Engineer: This site sets a mixed chemical problem: greasy side chains on strands and loops, with positive and negative charges scattered around them. A binder has to cover the grease without leaving its own charges badly placed. The target is the DUF4258 domain-containing protein from Candidatus Methanoperedens nitroreducens, and the binder is a nanobody. Both chains are numbered straight along the sequences shown, not by an antibody scheme.

Target sequence: MDFDCSQHAEMKLKERKISKSEAEDIIKNPESVFLDIETGNLVAVGERKSRPGHRLIIVYSSGERIKLITVIDTSRMEIIKMREKRGRWVRIK

Starting nanobody: QVQLQESGGGLVQAGGSLRLSCAASGSIDSSDVLGWYRQAPGKQREFVAISTTDDTYYAGSVKGRFTISRDNAKNTVYLQMNSLEPEDTAVYYCNVKKDYYMYWGQGTQVTVSA

Predicted complex (target, then binder):
């Protein structure tokens, strides 16, 4: 899988010491997937194997190539629930 | 790569119906997520309908009037549009998410006259 990363996504990956392969693994085999209906971006969520109790939230666009937009490392799922509740994110897996 | 081609658009009077079709160049199966979006002149593209494996979602403005459906044997996605209003005038885009890729069609024009 060929990835592009936004400048913001590169910063987040470095900040949280997340490898691109970790992000790729979650995109390919996510626990859950959402569609952000305002942007058309996809949101893949999966367990961060290197940090038990944490999940990665991978925001990406999918066209000719996958582009990482941002990454969030969290142990709290309230961000996802809030976005779903407000109708912005539609669960598609 | 999946290529999508919409058809069935055109000019229709308010109160009328149209059925849009979206032909896919590859197979569509039950795990694929199907969608319709639209863009009116001078506006941002907006969500119309999404069909997942388990559920169907509609924008509030079209709920009860539009129905998304699929015929996986024909690799085709449909949008049945009933009780059309002038505000439904837009270019309608088909969308398919297969695995981790999303594919978009070129769009078909729908024009609803008063």
């Amino acid at each position: 899988m060929d990835f592009d990363c936004s400048q913001h996504a590169e910063m987040k990956l470095k900040e949280r010491k997340i490898s691109k392969s970790e992000a790729e693994d979650i995109i390919k085999n996510p626990e859950s997937v959402f569609l952000d209906i305002e942007t058309g971006n996809l949101v893949a969520v999966g367990e961060r194997k290197s940090r038990p109790g944490h999940r990665l939230i991978i925001v990406y666009s999918s066209g000719e190539r996958i582009k990482l937009i941002t990454v969030i490392d969290t142990s709290r799922m309230e961000i996802i629930k809030m976005r779903e509740k407000r109708g912005r994110w539609v669960r598609i897996k | 790569q999946v290529q999508l081609q919409e058809s069935g658009g055109g000019l229709v009077q308010a109160g009328g119906s149209l059925r849009l079709s979206c032909a896919a160049s590859g197979s569509i199966d039950s795990s694929d997520v199907l969608g319709w979006y639209r863009q009116a002149p001078g506006k941002q593209r907006e969500f119309v309908a999404i069909s997942t494996t388990d559920d169907t979602y509609y924008a509030g403005s079209v709920k009860g009037r539009f129905t998304i459906s699929r015929d996986n044997a024909k690799n085709t996605v449909y949008l049945q549009m009933n009780s059309l209003e002038p505000e439904d005038t837009a270019v309608y885009y088909c969308n398919v998410k297969k695995d981790y890729y999303m594919y978009w069609g070129q769009g078909t024009q729908v024009t609803v006259s008063a």

Analyst: The structures and the binding verdicts here are all computed; none is a laboratory measurement. In the starting model, the nanobody's CDR3 does much of the work. Its Y100 covers the target's M1, I27, K28 and I66, Y101 also touches I66, M102 sits on L35 and L42, and K97 lies along L42 and I92. From the other loops, V33 and T52 meet I92, I50 meets L35, and Y57 meets V90. Framework F47 rests on I37.

Engineer: The first round joins two CDR2 swaps to one in CDR3: I50T+T52N+Y100L. Is this variant expected to keep, gain or lose binding?

Analyst: It is likely to lose binding, by a plain margin, so the parent sequence stays as it was. The model cannot place the three new side chains reliably, so their contacts can't be compared with the old ones. Perhaps the more polar threonine suits greasy L35 poorly, but with three swaps together none can be blamed.

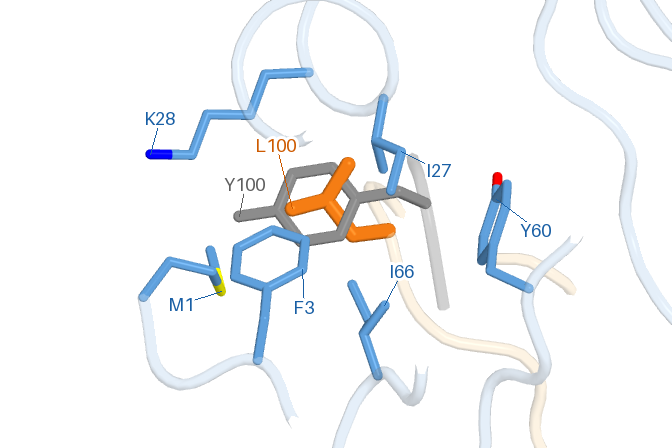
Y100L in close-up, with the old side chain gray, the new one orange and the target's M1, F3, I27, K28, Y60 and I66 blue. Here and below, any dashes link polar atoms that lie close in one sampled model; some don't hold up in repeat predictions, and the text doesn't count them.

Engineer: Take Y100I alone, then. Does it weaken or strengthen the predicted grip?

Analyst: Neither; the predicted grip is essentially unchanged, and the swap is not carried forward. I100 still covers the target's M1, I27 and I66, though it leaves K28. Its backbone gains a hydrogen bond to S62, while neighboring M102 lets go of L35. Isoleucine is still greasy, which probably suits this pocket well enough.

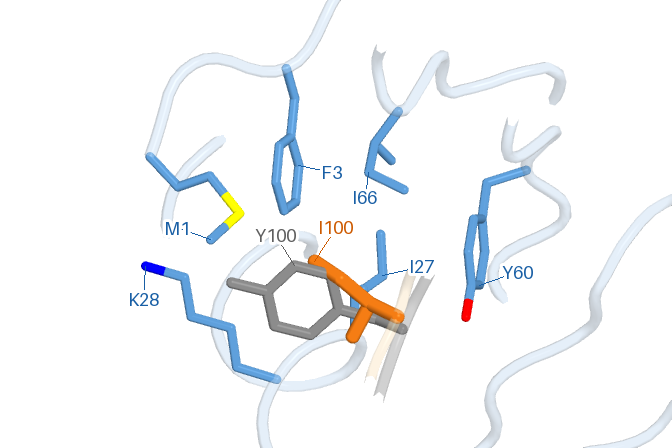
Y100I in close-up, beside the target's M1, F3, I27, K28, Y60 and I66.

Engineer: K97, also in CDR3, lays a charged chain along L42 and I92. Is K97F deleterious to binding?

Analyst: No, it is predicted to be advantageous, and by a large margin. F97 joins the parent sequence. It keeps L42 and I92 and adds the target's V33 and K93, while the binder's Y101 now touches S62. A likely reason is that a greasy ring suits this patch better than a positive chain, especially with K93 close by.

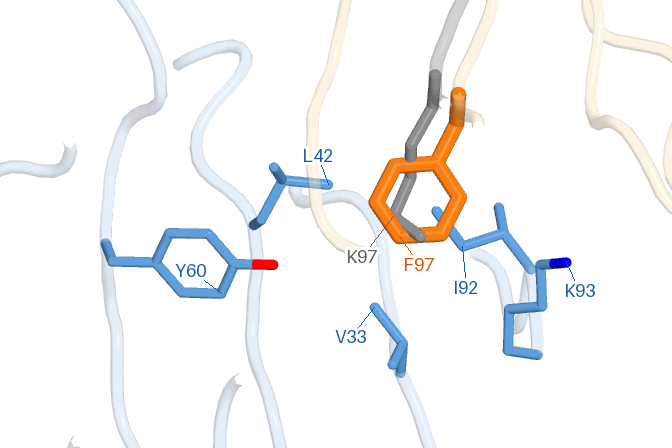
K97F in close-up, beside the target's V33, L42, Y60, I92 and K93.

Engineer: Now V33D+F97I+Y101P, one swap in CDR1 and two in CDR3. Is it expected to keep, gain or lose binding?

Analyst: It is likely to lose binding, and heavily, so the parent sequence stands. There, the binder's V33 touches I92, F97 covers its greasy patch, and Y101's side chain hydrogen-bonds to the backbone of S62, G63 and E64. None of the replacements can be placed with confidence. Proline has no hydroxyl to make those bonds, which may contribute, but the swaps can't be separated.

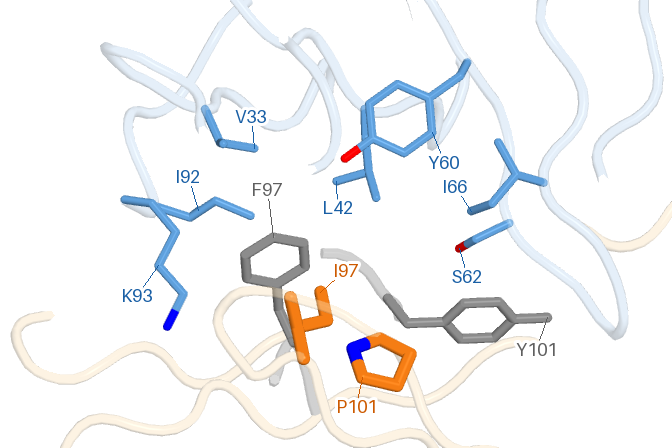
F97I and Y101P in close-up, beside the target's V33, L42, Y60, S62, I66, I92 and K93.

Engineer: T52R+Y100R+M102E brings three charges into CDR2 and CDR3. Does it weaken or strengthen the grip?

Analyst: It is predicted to weaken it severely, and nothing is carried forward. The binder settles into a shifted pose. R52 reaches V90 and the backbone of R91, and D99 forms a salt bridge with K93. But R100 gives up Y100's packing on M1, I27, K28 and I66, and E102 loses L35. Charge in place of greasy cover is the likely trouble, though no single swap is isolated.

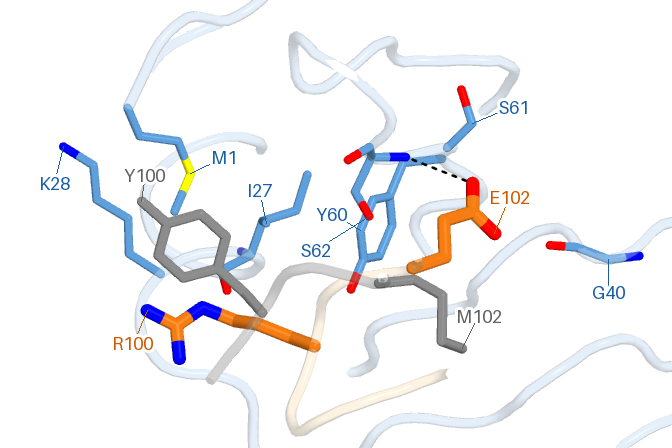
Y100R and M102E in close-up, beside the target's M1, I27, K28, G40, Y60, S61 and S62.

Engineer: Is V33Y+F97N+Y101I deleterious to binding?

Analyst: Yes, strongly so by prediction, and the parent sequence is kept. Once more the new side chains have no trustworthy placement, so their contacts say little. Asparagine is polar where F97 met V33, L42 and I92, and isoleucine can't make Y101's side-chain hydrogen bonds. Either could matter; the round doesn't tell them apart.

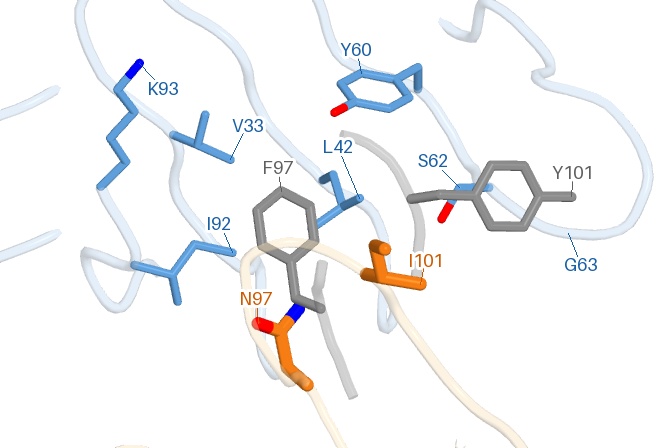
F97N and Y101I in close-up, beside the target's V33, L42, Y60, S62, G63, I92 and K93.

Engineer: V33L tests the CDR1 position by itself. Is it expected to keep, gain or lose binding?

Analyst: It is likely to lose binding, plainly though not drastically, and V33 stays. Both the old valine and the new leucine pack on the target's I92, so the contacts don't explain the drop. Leucine's extra bulk may fit less well, but that is only a guess.

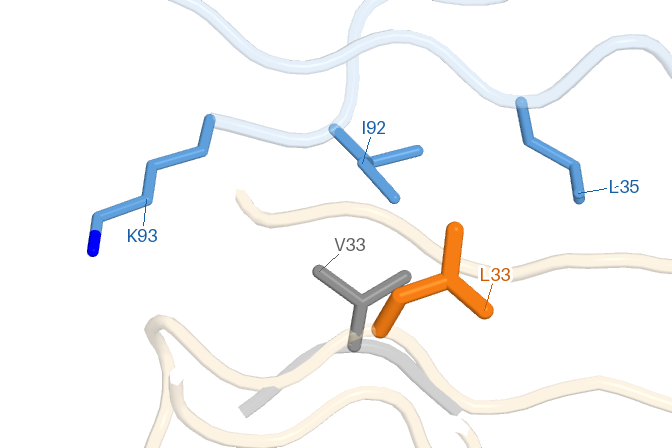
V33L in close-up, beside the target's L35, I92 and K93.

Engineer: And M102L in CDR3, also alone: weaker or stronger?

Analyst: Neither; the grip is predicted to hold about level, and M102 remains in the parent sequence. The backbone hydrogen bond to S62 survives, but the packing on L35 and L42 no longer registers. That loss would suggest a weaker grip, so the contacts don't account for the level result. Both side chains are greasy and similar in size, which may be why little changes.

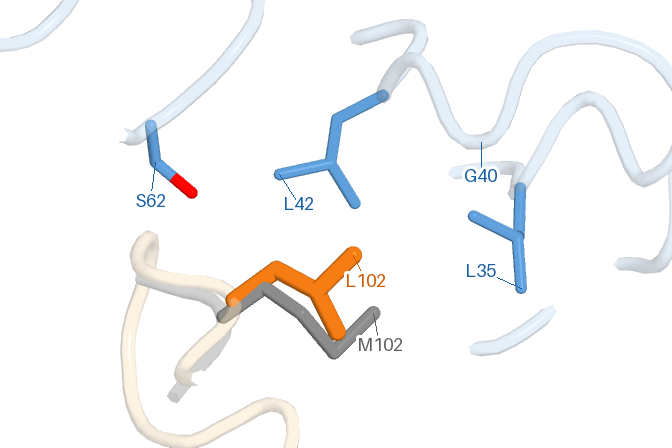
M102L in close-up, beside the target's L35, G40, L42 and S62.

Engineer: Next, three CDR3 swaps together, F97Q+D99G+Y101F. Is the combination deleterious?

Analyst: Yes, it is predicted to be badly deleterious, and it is dropped. Q97 keeps L42 but loses V33, I92 and K93. F101 still touches I66 but loses S62 and the hydrogen bonds to the 62–64 backbone, as phenylalanine has no hydroxyl. D99 was only grazing K93, and G99 has no steady contact. The blame can't be divided among the three.

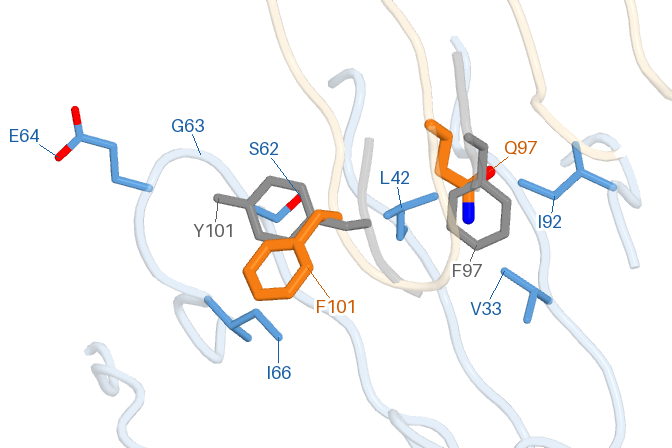
F97Q and Y101F in close-up, beside the target's V33, L42, S62, G63, E64, I66 and I92.

Engineer: Y57K+Y100F+M102L pairs a CDR2 swap with two in CDR3. Is it expected to keep, gain or lose binding?

Analyst: It is likely to gain binding, by a plain margin, so all three swaps join F97 in the parent sequence. F100 and L102 keep the contacts of the residues they replace, including their backbone hydrogen bonds to Y60 and S62. K57 gives up V90 and only grazes R91. Nearby, F47 moves from I37 to V90, I50 picks up I92, and T52 loses it. M102L alone was about neutral, but the gain still can't be assigned to one swap.

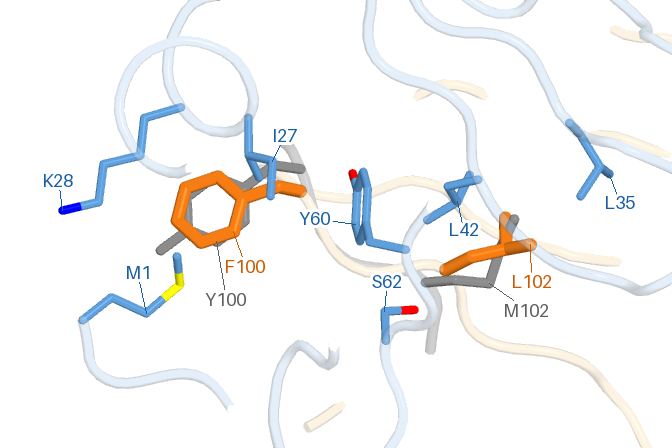
Y100F and M102L in close-up, beside the target's M1, I27, K28, L35, L42, Y60 and S62.

Engineer: From that new parent, does V33A+I50L+F97A weaken or strengthen the grip?

Analyst: It is predicted to weaken it greatly, and the parent sequence is unchanged. A33 still meets I92, and L50 trades I92 for L35 and V90. A97 merely grazes I92, having lost V33 and L42, and the whole pose shifts. Alanine is probably too small to fill F97's place, though the swaps were made together.

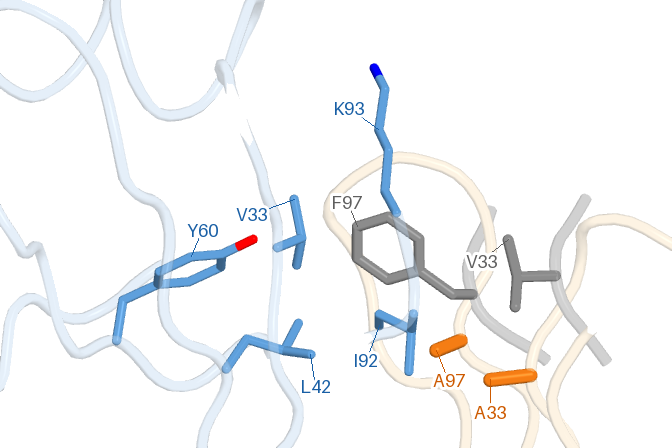
V33A and F97A in close-up, beside the target's V33, L42, Y60, I92 and K93.

Engineer: Y101E puts an acid in CDR3, with no other change. Is that deleterious?

Analyst: Yes, very much so by prediction, and Y101 stays. E101 still reaches I66 but loses S62, and the binder's I50 comes away from I92. A negative charge is a poor match for greasy I66, which probably contributes. With only one swap made, the loss belongs to this one.

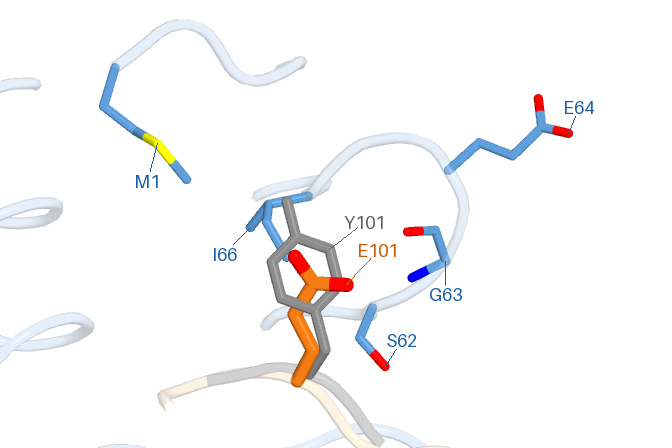
Y101E in close-up, beside the target's M1, S62, G63, E64 and I66.

Engineer: What of T53V in CDR2: keep, gain or lose?

Analyst: It is likely to keep binding about as it was, and it is not carried forward. Neither T53 nor V53 has a steady contact with the target, so a small change of polarity here has little to act on.

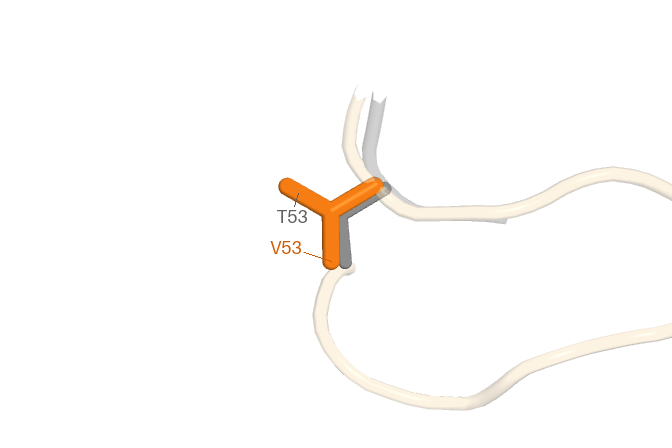
T53V in close-up, where no target residue is close enough to be drawn.

Engineer: D29S+V33A+D55G spans CDR1 and CDR2. Weaker or stronger?

Analyst: Neither; the predicted grip is about the same, and the parent sequence holds. Positions 29 and 55 have no steady target contact before or after, and A33 still packs on I92. Around them, F47 returns to I37 and I50 moves to V90. Alanine is small and nonpolar, so it probably sits acceptably against I92.

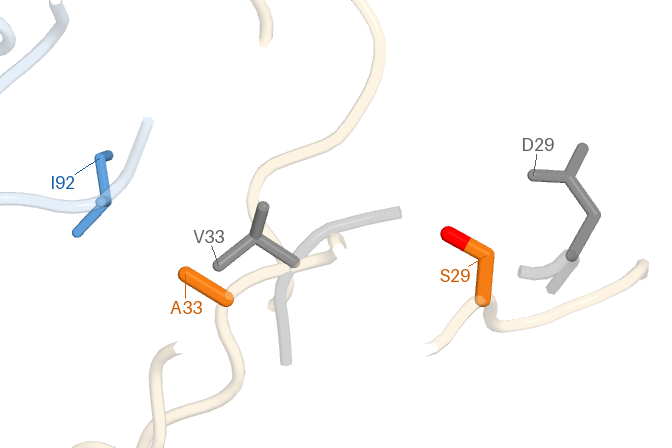
D29S and V33A in close-up, beside the target's I92.

Engineer: Is V33W+I50M+F97L deleterious?

Analyst: Yes, severely so by prediction, and none of it is kept. The pose shifts: W33 leaves I92 for V90, M50 moves to L35 and I37, and F100 loses M1. L97 still touches L35, L42 and I92, so greasy contact at 97 doesn't rescue this combination. Tryptophan's bulk may be part of the problem, but the swaps aren't separated.

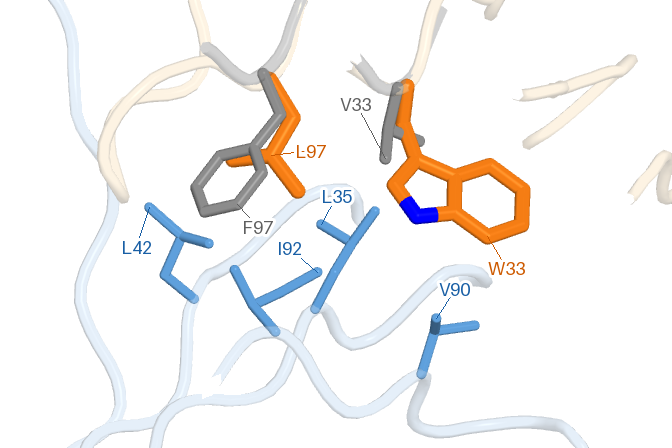
V33W and F97L in close-up, with the old binder laid onto the new pose, beside the target's L35, L42, V90 and I92.

Engineer: D29S+V33A+L34A stays within CDR1. Is it expected to keep, gain or lose binding?

Analyst: It is likely to keep binding at about the same level, so the parent sequence stays. A33 again holds I92, while positions 29 and 34 have no steady contact either way. T52 regains I92 as I50 loses it, which may help to balance the result.

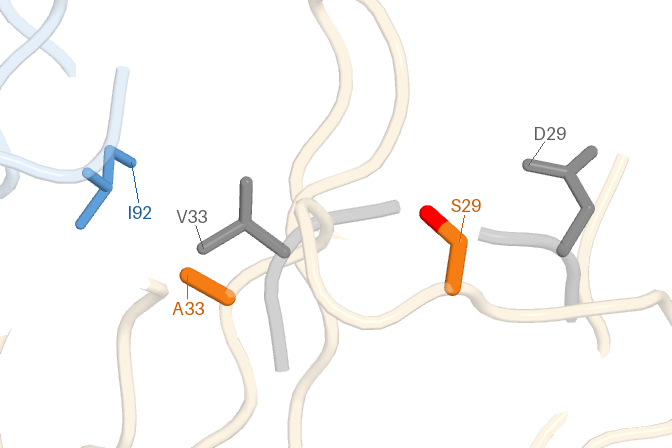
D29S and V33A in close-up, beside the target's I92.

Engineer: Which sequence comes out best overall?

Analyst: The parent sequence carrying Y57K+K97F+Y100F+M102L, which is predicted to bind far better than the starting nanobody.

Best predicted design: QVQLQESGGGLVQAGGSLRLSCAASGSIDSSDVLGWYRQAPGKQREFVAISTTDDTKYAGSVKGRFTISRDNAKNTVYLQMNSLEPEDTAVYYCNVFKDFYLYWGQGTQVTVSA

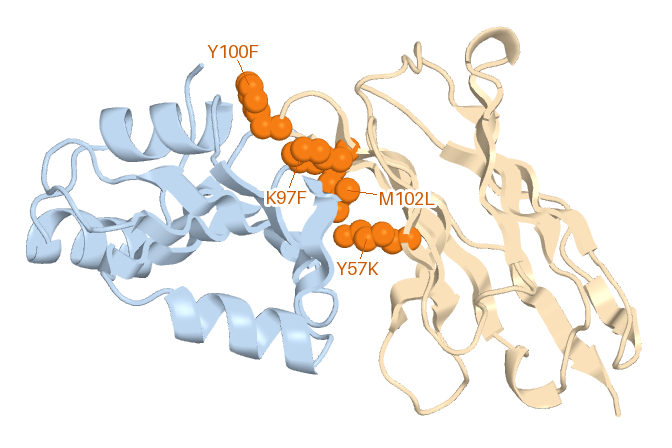
The whole final complex, with the target pale blue, the binder pale orange and the side chains that differ from the start shown as orange spheres.

Engineer: So what does this target want from a binder?

Analyst: The predictions favor a mostly greasy CDR3 with one well-placed hydroxyl. At 97 they favor phenylalanine, over the target's V33, L42 and I92. It far outscores lysine, and every variant replacing it with I, N, Q, A or L fares far worse, though always alongside other swaps.

Position 101 favors tyrosine, against S62 and I66. Glutamate alone is very costly, and P, I and F appear only in losing combinations. Position 100 favors a greasy side chain over M1, I27 and I66: isoleucine matches tyrosine, and phenylalanine belongs to the best design. Arginine there appears only in a losing group, as does leucine, so greasiness may not be enough. At 102, methionine and leucine look interchangeable near L35 and L42, while glutamate is suspect.

At 33, a small nonpolar residue against I92 is favored. Valine and alanine both serve, leucine alone costs binding, and D, Y and W appear only in losing groups. Isoleucine at 50 is the safe choice, since T, L and M all come with losses, none isolated. Lysine is acceptable at 57 within the best combination, but its own effect is unknown. Above all, the predictions advise against putting charge or lost bulk where CDR3 covers the target's grease.